# Designing a minibinder against a Tenacibaculum CYTH domain-containing protein

The target is a CYTH domain-containing protein from Tenacibaculum.

Target sequence: MRIENYKIADWEVLETGVFLDENEGWILIKSIPSDYQLDGFKLLNKNHIVEISKVENSSVIQKVIELKEIKVQNPNDFKFDNTIEILKRLEAKYGCFEFQDEVEEELFYGTLGEYDDKSFSIDFIKSDGTIDLDFDEVFEMKDIRTISFESNYFNSISLLYNHCKKNRK

Starting minibinder: SPKEYREEFRATFKVLYSYLEENGELQENSYALYQLQQRIHRSRDIDDLEDAVETLKAFAEAVMSR

Computed backbone of the complex, before any changes:
């Protein structure tokens, strides 16, 4: 089991997780956001990773995973692709997606709006599952640092959003 | 502005993180640091952003000025 720290350029907090898979542009991990807690999957943009290091207590973390009988497996039906296709597939599967651009302090939840070969917009989903009609930010694909899914919080936002969407009728 | 609050959070968080790292206290404060980040991640309006920054500053003061 490969438990690693990933340093994203200019970010303070290391991304910690179990390495699952990679391609030319992305690393897929099972996220370990704090202590011994596994929570969700995260794609890390390789263009913004400046260091990969060993987790000092990785043997202890692995021991806890084994004693809890947690199965660390690749997500079902996930396939690497370019940023837009990944976002489309996550939206199709969960109703929405989660990502970060260059600002460590900000998370975005949304559905895909307009896009071209370099940039995209979203319909932003607030913490109560409703759309922020005043959100108009445009993102450049080269600036995307992370894409995440299946954390407890992600699943809650997905549930709220899908519920609100059904009840609009 | 939301950008100014996030920049203030980043600056303060960086100071706190460096202090805890230098004193070997990162692991024991790992969950608190995670919760502070979640608070700013989940904040959008000015009041929530201000509260997130205030909470970070209070924690940093408590830890760093013993």
């Amino acid at each position: 089991m490969r438990i690693e720290n990933y340093k994203i350029a200019d970010w303070e907090v290391l991304e910690t997780g179990v390495f699952l898979d990679e391609n030319e542009g992305w690393i897929l991990i099972k996220s370990i956001p704090s202590d011994y807690q596994l929570d969700g999957f995260k794609l890390l943009n390789k263009n913004h990773i400046v260091e990969i290091s060993k987790v000092e207590n990785s043997s202890v973390i692995q021991k806890v995973i084994e004693l809890k009988e947690i199965k660390v497996q690749n997500p079902n039906d996930f396939k690497f692709d370019n940023t837009i296709e990944i976002l489309k597939r996550l939206e199709a599967k969960y109703g929405c997606f989660e990502f970060q651009d260059e600002v460590e302090e900000e998370l975005f939840y949304g559905t895909l709006g307009e896009y071209d070969d370099k940039s995209f917009s979203i319909d932003f989903i607030k913490s109560d599952g409703t759309i922020d009609l005043d959100f108009d930010e445009v993102f450049e694909m080269k600036d995307i640092r992370t894409i995440s899914f299946e954390s407890n919080y992600f699943n809650s936002i997905s549930l709220l959003y899908n519920h609100c969407k059904k009840n609009r009728k | 502005s939301p950008k100014e609050y996030r920049e203030e959070f980043r600056a303060t968080f960086k100071v706190l993180y460096s202090y805890l790292e230098e004193n070997g206290e990162l692991q024991e404060n790992s969950y608190a640091l995670y919760q502070l980040q979640q608070r700013i991640h989940r904040s959008r309006d000015i009041d929530d952003l201000e509260d997130a920054v205030e909470t970070l500053k209070a924690f940093a003061e408590a830890v760093m000025s013993r």

All structures and binding effects described here come from computation rather than measurement.

## R10G, S30P and I40M

Combining R10G, S30P and I40M gives far lower predicted affinity than the starting design. Originally, binder R10 on helix 1 forms a salt bridge with target E105, and I40 on helix 2 rests against the same glutamate. Binder S30 only grazes target S34 and D35. The mutant has no reliable modelled pose. Glycine removes the positive charge, and both glycine and proline tend to destabilize helices, so several causes are plausible.

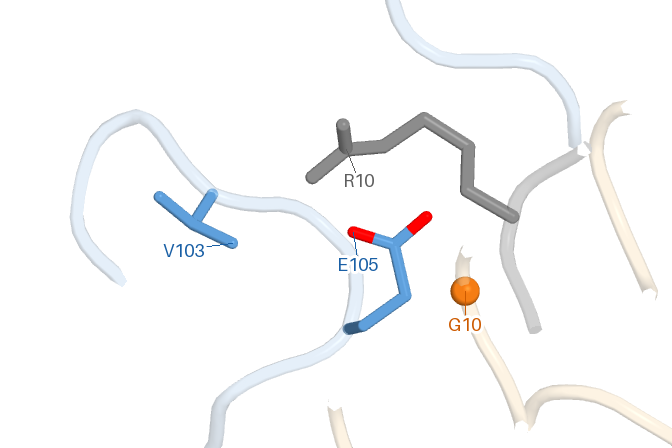
R10G beside target V103 and E105, with the old side chain gray, the new one orange and target residues blue. Each close-up shows one of several predicted models, with close polar atoms joined by dashes; the discussion ignores those that don't recur across predictions.

## K14N

With K14N on helix 1, predicted affinity is lower than for the starting design. The asparagine packs against target E12, which the lysine only brushes. However, binder F13 loses contact with E12, R6 stops packing against target E105, and binder E21 now lies close to the like-charged E12. Removing a positive charge from this acidic neighborhood may cost more than the closer fit returns.

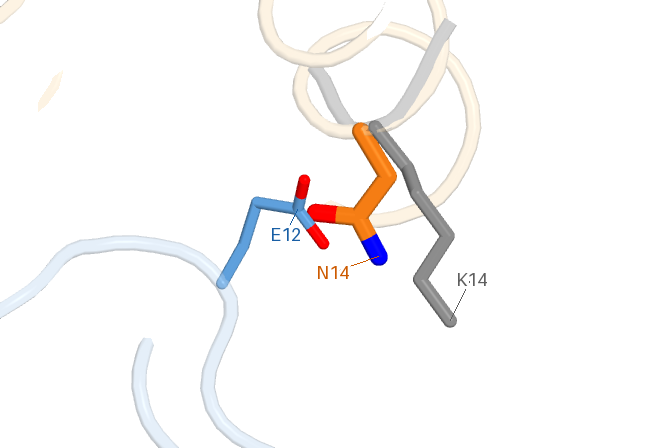
K14N next to target E12.

## R6K, Y34H and R42W

Predicted affinity falls far below the starting design's with R6K, Y34H and R42W. Before the change, binder R6 on helix 1 lies against target E105 and E106, forming a salt bridge with the latter. On helix 2, Y34 covers target P33 and S34, while R42 meets target Y153. The mutant cannot be placed with confidence, leaving the damaging change unidentified.

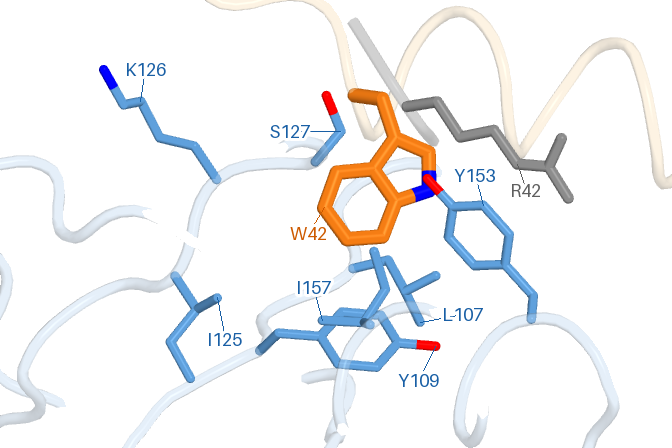
R42W with nearby target residues, including L107, Y109 and Y153.

## R10V, Y34V and R44Y

The mutant carrying R10V, Y34V and R44Y has much lower predicted affinity than the starting design. Binder R44, in the loop after helix 2, originally pairs with target E106, packs against F124 and hydrogen-bonds to the L107 backbone. No dependable pose emerges for the mutant. Losing both R10 and R44 probably makes the binder a poorer match for target E105 and E106, though shrinking binder Y34 could also contribute.

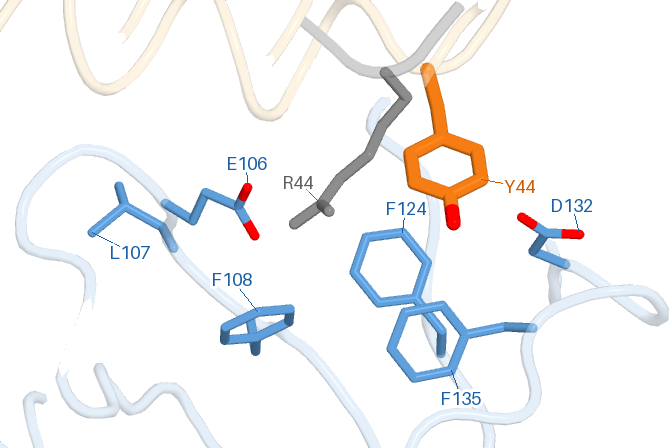
R44Y among target residues including E106, L107 and F124.

## H41Q

H41Q on helix 2 raises predicted affinity over the starting design. The histidine hydrogen-bonds to the backbone of target E104 and packs against E105, E106 and L107. Glutamine gives up the E106 packing, keeps the rest and gains a backbone-to-backbone hydrogen bond with L107. Its flexible, neutral side chain may let the helix settle closer to this target loop. This mutant becomes the current lead.

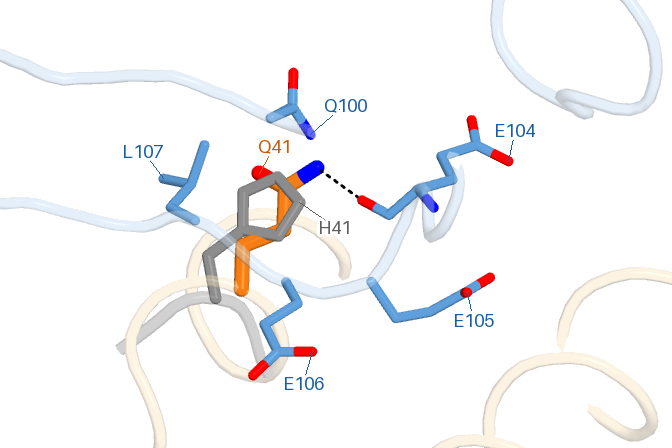
H41Q alongside target Q100 and E104 through L107.

## R42W

Added alone to the current lead, R42W lowers predicted affinity. Both the arginine and the tryptophan pack against target Y153, so the contacts do not explain the loss. A large, rigid ring may simply fit this spot less well. The lead keeps R42.

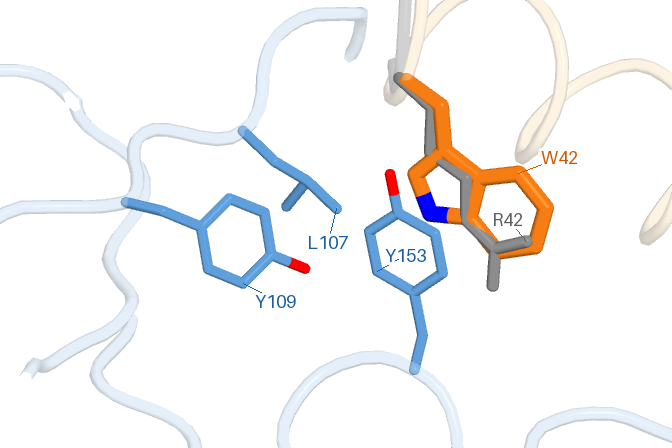
R42W near target L107, Y109 and Y153.

## S30K, Y31W and Q37F

Together, S30K, Y31W and Q37F on helix 2 put predicted affinity far below the current lead's. Binder S30 hydrogen-bonds to target D35 in the lead, whereas lysine finds no lasting partner despite its positive charge. Binder W31 packs against target S34, which the tyrosine only skims. Binder F37 keeps the glutamine's contact with target V13 and also presses against E104 and E105. The lost hydrogen bond, or a nonpolar ring against charged groups, could outweigh the added packing.

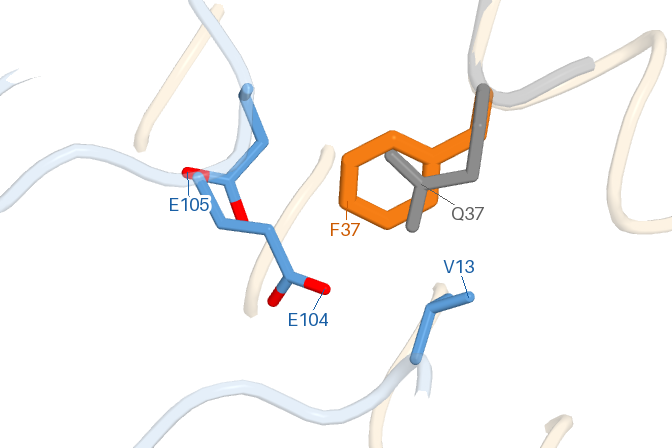
Q37F facing target V13, E104 and E105.

## R10K, N29F and R42V

Predicted affinity is higher than the current lead's with R10K, N29F and R42V. Where binder R10 pairs with target E105, K10 forms salt bridges with both E104 and E105 and hydrogen-bonds to the backbone of target D10. Binder Q37 also trades packing on target V13 for a hydrogen bond to E104.

On helix 2, the compact V42 preserves the contact with target Y153, and neither asparagine nor phenylalanine at binder position 29 touches the target consistently. The richer polar network is a plausible source of the gain, but no single mutation can be credited. All three join H41Q in the new lead.

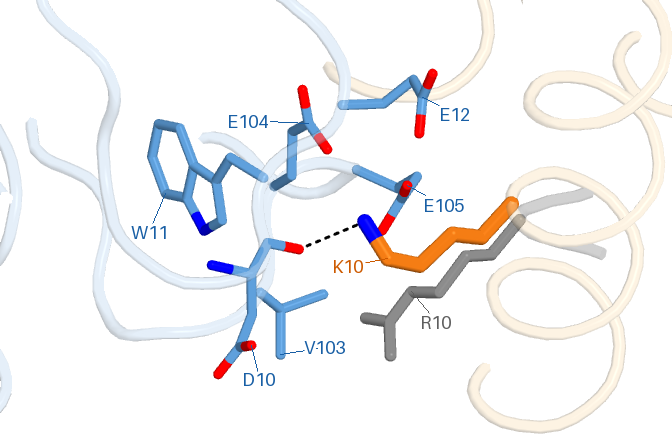
R10K surrounded by target residues including D10, E104 and E105.

## R44Q

R44Q leaves predicted affinity about level with the current lead's. This loop residue loses its salt bridge with target E106 but stays against F124, adding packing on K126 and S127 and hydrogen bonds to the backbones of I125 and S127. Elsewhere, binder Y31 loses contact with target Q37. The new polar contacts appear to offset these losses, and the lead retains R44.

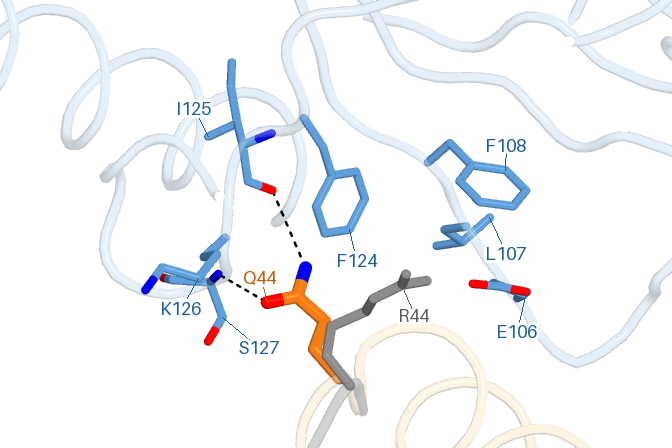
R44Q with target E106 through F108 and F124 through S127.

## K10R, Y31K and Q37Y

A large drop in predicted affinity from the current lead follows K10R, Y31K and Q37Y. The restored binder R10 makes the same contacts as K10, so that network does not require lysine. Binder K31 gives up the tyrosine's packing on target Q37 and only grazes S34 and D35. Binder Y37 keeps the hydrogen bond to target E104 and packs against E104 and E105, while binder I40 loses its contact with E105. Suspicion therefore falls on the helix 2 changes, perhaps through crowding by the new ring.

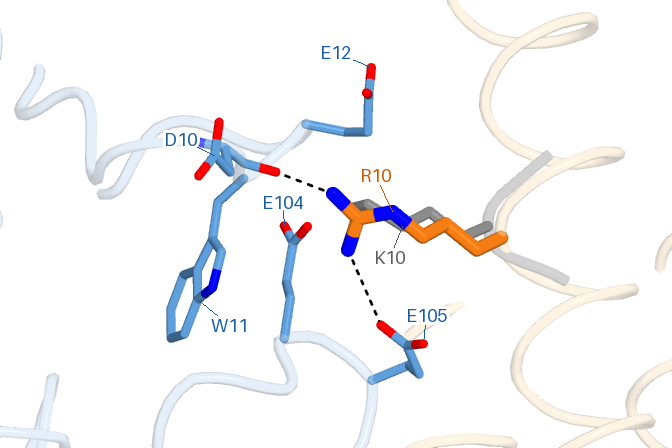
K10R near target D10, W11, E12, E104 and E105.

## Q37G

Q37G alone makes predicted affinity much lower than the current lead's. The binder's glutamine hydrogen-bonds to target E104, while glycine holds no stable contact. Because this is a single mutation, it shows that the position matters. The cost probably combines the missing side chain with glycine's tendency to loosen a helix.

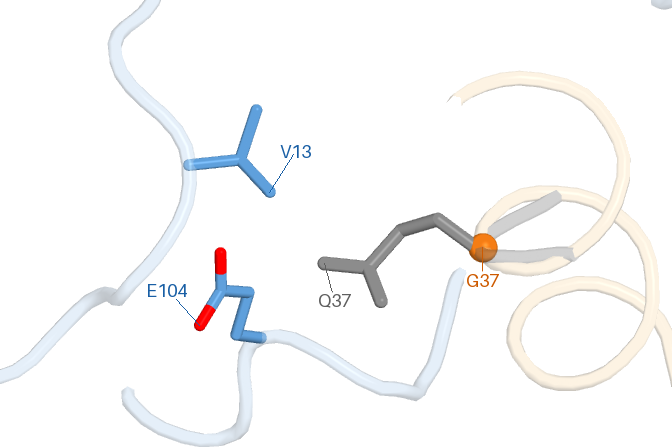
Q37G beside target V13 and E104.

## F9E, F13M and Q41E

With F9E, F13M and Q41E, predicted affinity ends up far beneath the current lead's. In the lead's helix 1, F9 lightly touches target E105, and F13 lies against target E12 and V13. Binder Q41 sits along the target loop from E104 to L107. The mutant's binding mode is uncertain, but adding two glutamates near this acidic loop would be expected to cause repulsion. Losing the F13 ring may add to the cost.

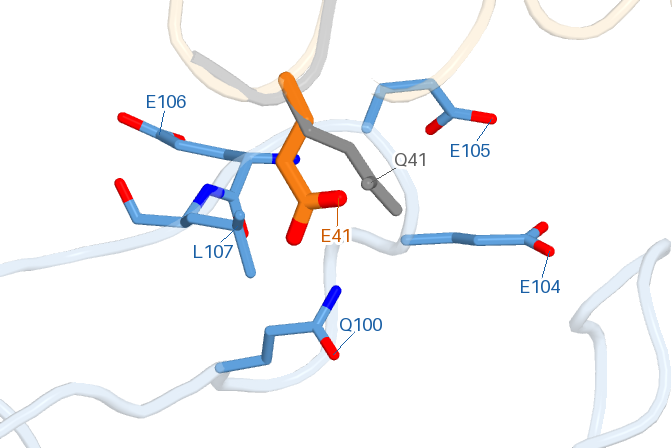
Q41E, overlaid on the earlier design's pose, with target Q100 and E104 through L107.

## R6H, Q37K and Q41N

Compared with the current lead, R6H, Q37K and Q41N sharply lower predicted affinity. They replace the binder residues that pair with target E106, hydrogen-bond to E104 and engage the backbone of E104 and L107, respectively. No trustworthy pose shows what survives. Histidine is shorter than arginine and usually neutral, and asparagine reaches less far than glutamine, so either could fall short of its partner. The lysine's effect cannot be separated out.

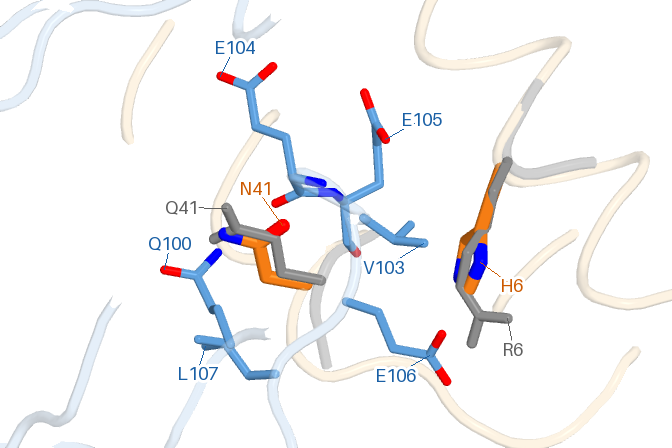
Q41N and R6H with target Q100 and V103 through L107.

## R6T, K10D and R44Q

The combination R6T, K10D and R44Q has far lower predicted affinity than the current lead. All three original residues form salt bridges with the target's E104 to E106 stretch, and the mutant yields no convincing pose. R44Q is tolerated alone, which points toward R6T and K10D, with the aspartate likely repelling target E104 and E105. R44 may also matter more once R6, the other partner of E106, is gone.

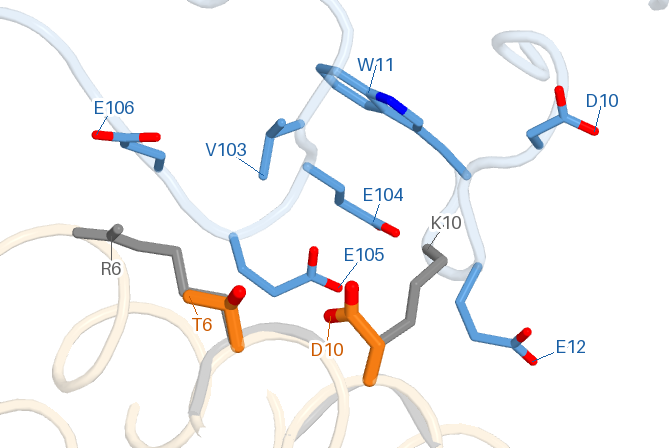
K10D and R6T, overlaid on the earlier design's pose, near target D10 through E12 and V103 through E106.

## F9Y, F13N and S30A

Predicted affinity is much lower than the current lead's for F9Y, F13N and S30A. Tyrosine is a modest change at binder position 9, which only brushes target E105. Asparagine lacks the broad surface that binder F13 lays against target E12 and V13, and alanine lacks the hydroxyl that binder S30 offers target D35. Either loss could matter, but the mutant's pose is too uncertain to tell.

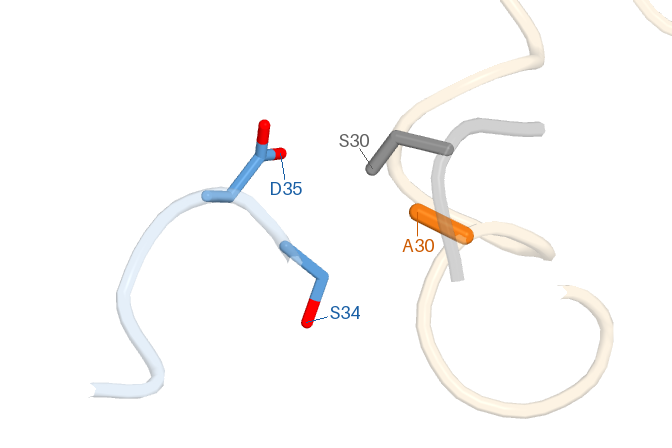
S30A next to target S34 and D35.

## Y34R

Y34R on helix 2 gives roughly the same predicted affinity as the current lead. The tyrosine packs against target P33 and S34. Arginine keeps the P33 packing, hydrogen-bonds to its backbone and forms a salt bridge with target E15. Meanwhile, binder Q37 regains contact with target V13, and binder Y31 loses contact with target Q37. Gains and losses seem to balance, so Y34 stays.

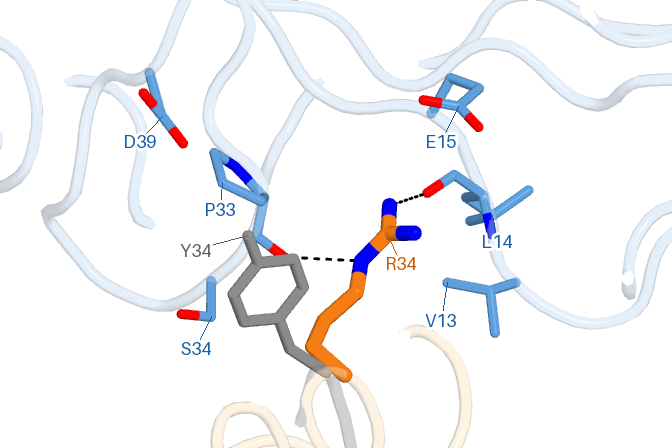
Y34R among target residues including E15, P33 and S34.

## The final design

The best design carries R10K, N29F, H41Q and R42V. Its predicted affinity is far higher than the starting design's, and its interface is modelled with confidence.

Final sequence: SPKEYREEFKATFKVLYSYLEENGELQEFSYALYQLQQRIQVSRDIDDLEDAVETLKAFAEAVMSR

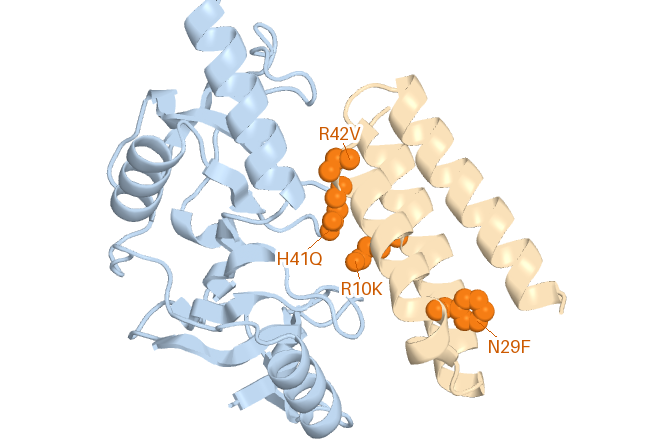
The final complex, with the target pale blue, the binder pale orange and side chains that differ from the start shown as orange spheres.

## What this target wants from a binder

The predictions favor positive and neutral polar side chains around the target's acidic E104 to E106 loop. Binder R6 pairs with E106, and a basic residue at position 10 pairs with E104 and E105. Glutamine suits position 37, where it hydrogen-bonds to E104, and position 41, where it engages the loop's backbone and outperforms histidine. Binder I40 adds packing against E105.

Around this core, the favored design places F13 against target E12 and V13, K14 and Y17 against E12, and S30 within hydrogen-bonding reach of D35. Binder Y31 meets target Q37, and a compact valine at position 42 meets Y153. There is latitude at position 34, which accepts tyrosine or arginine, and position 44, which accepts arginine or glutamine.

The single mutations that the predictions most clearly disfavor are K14N, R42W and especially Q37G. Combined mutants give less specific warnings, but argue against acidic residues near the target's glutamates, removing several positive charges, aromatic rings at binder position 37 and proline within a helix. Extra contacts alone do not guarantee higher predicted affinity.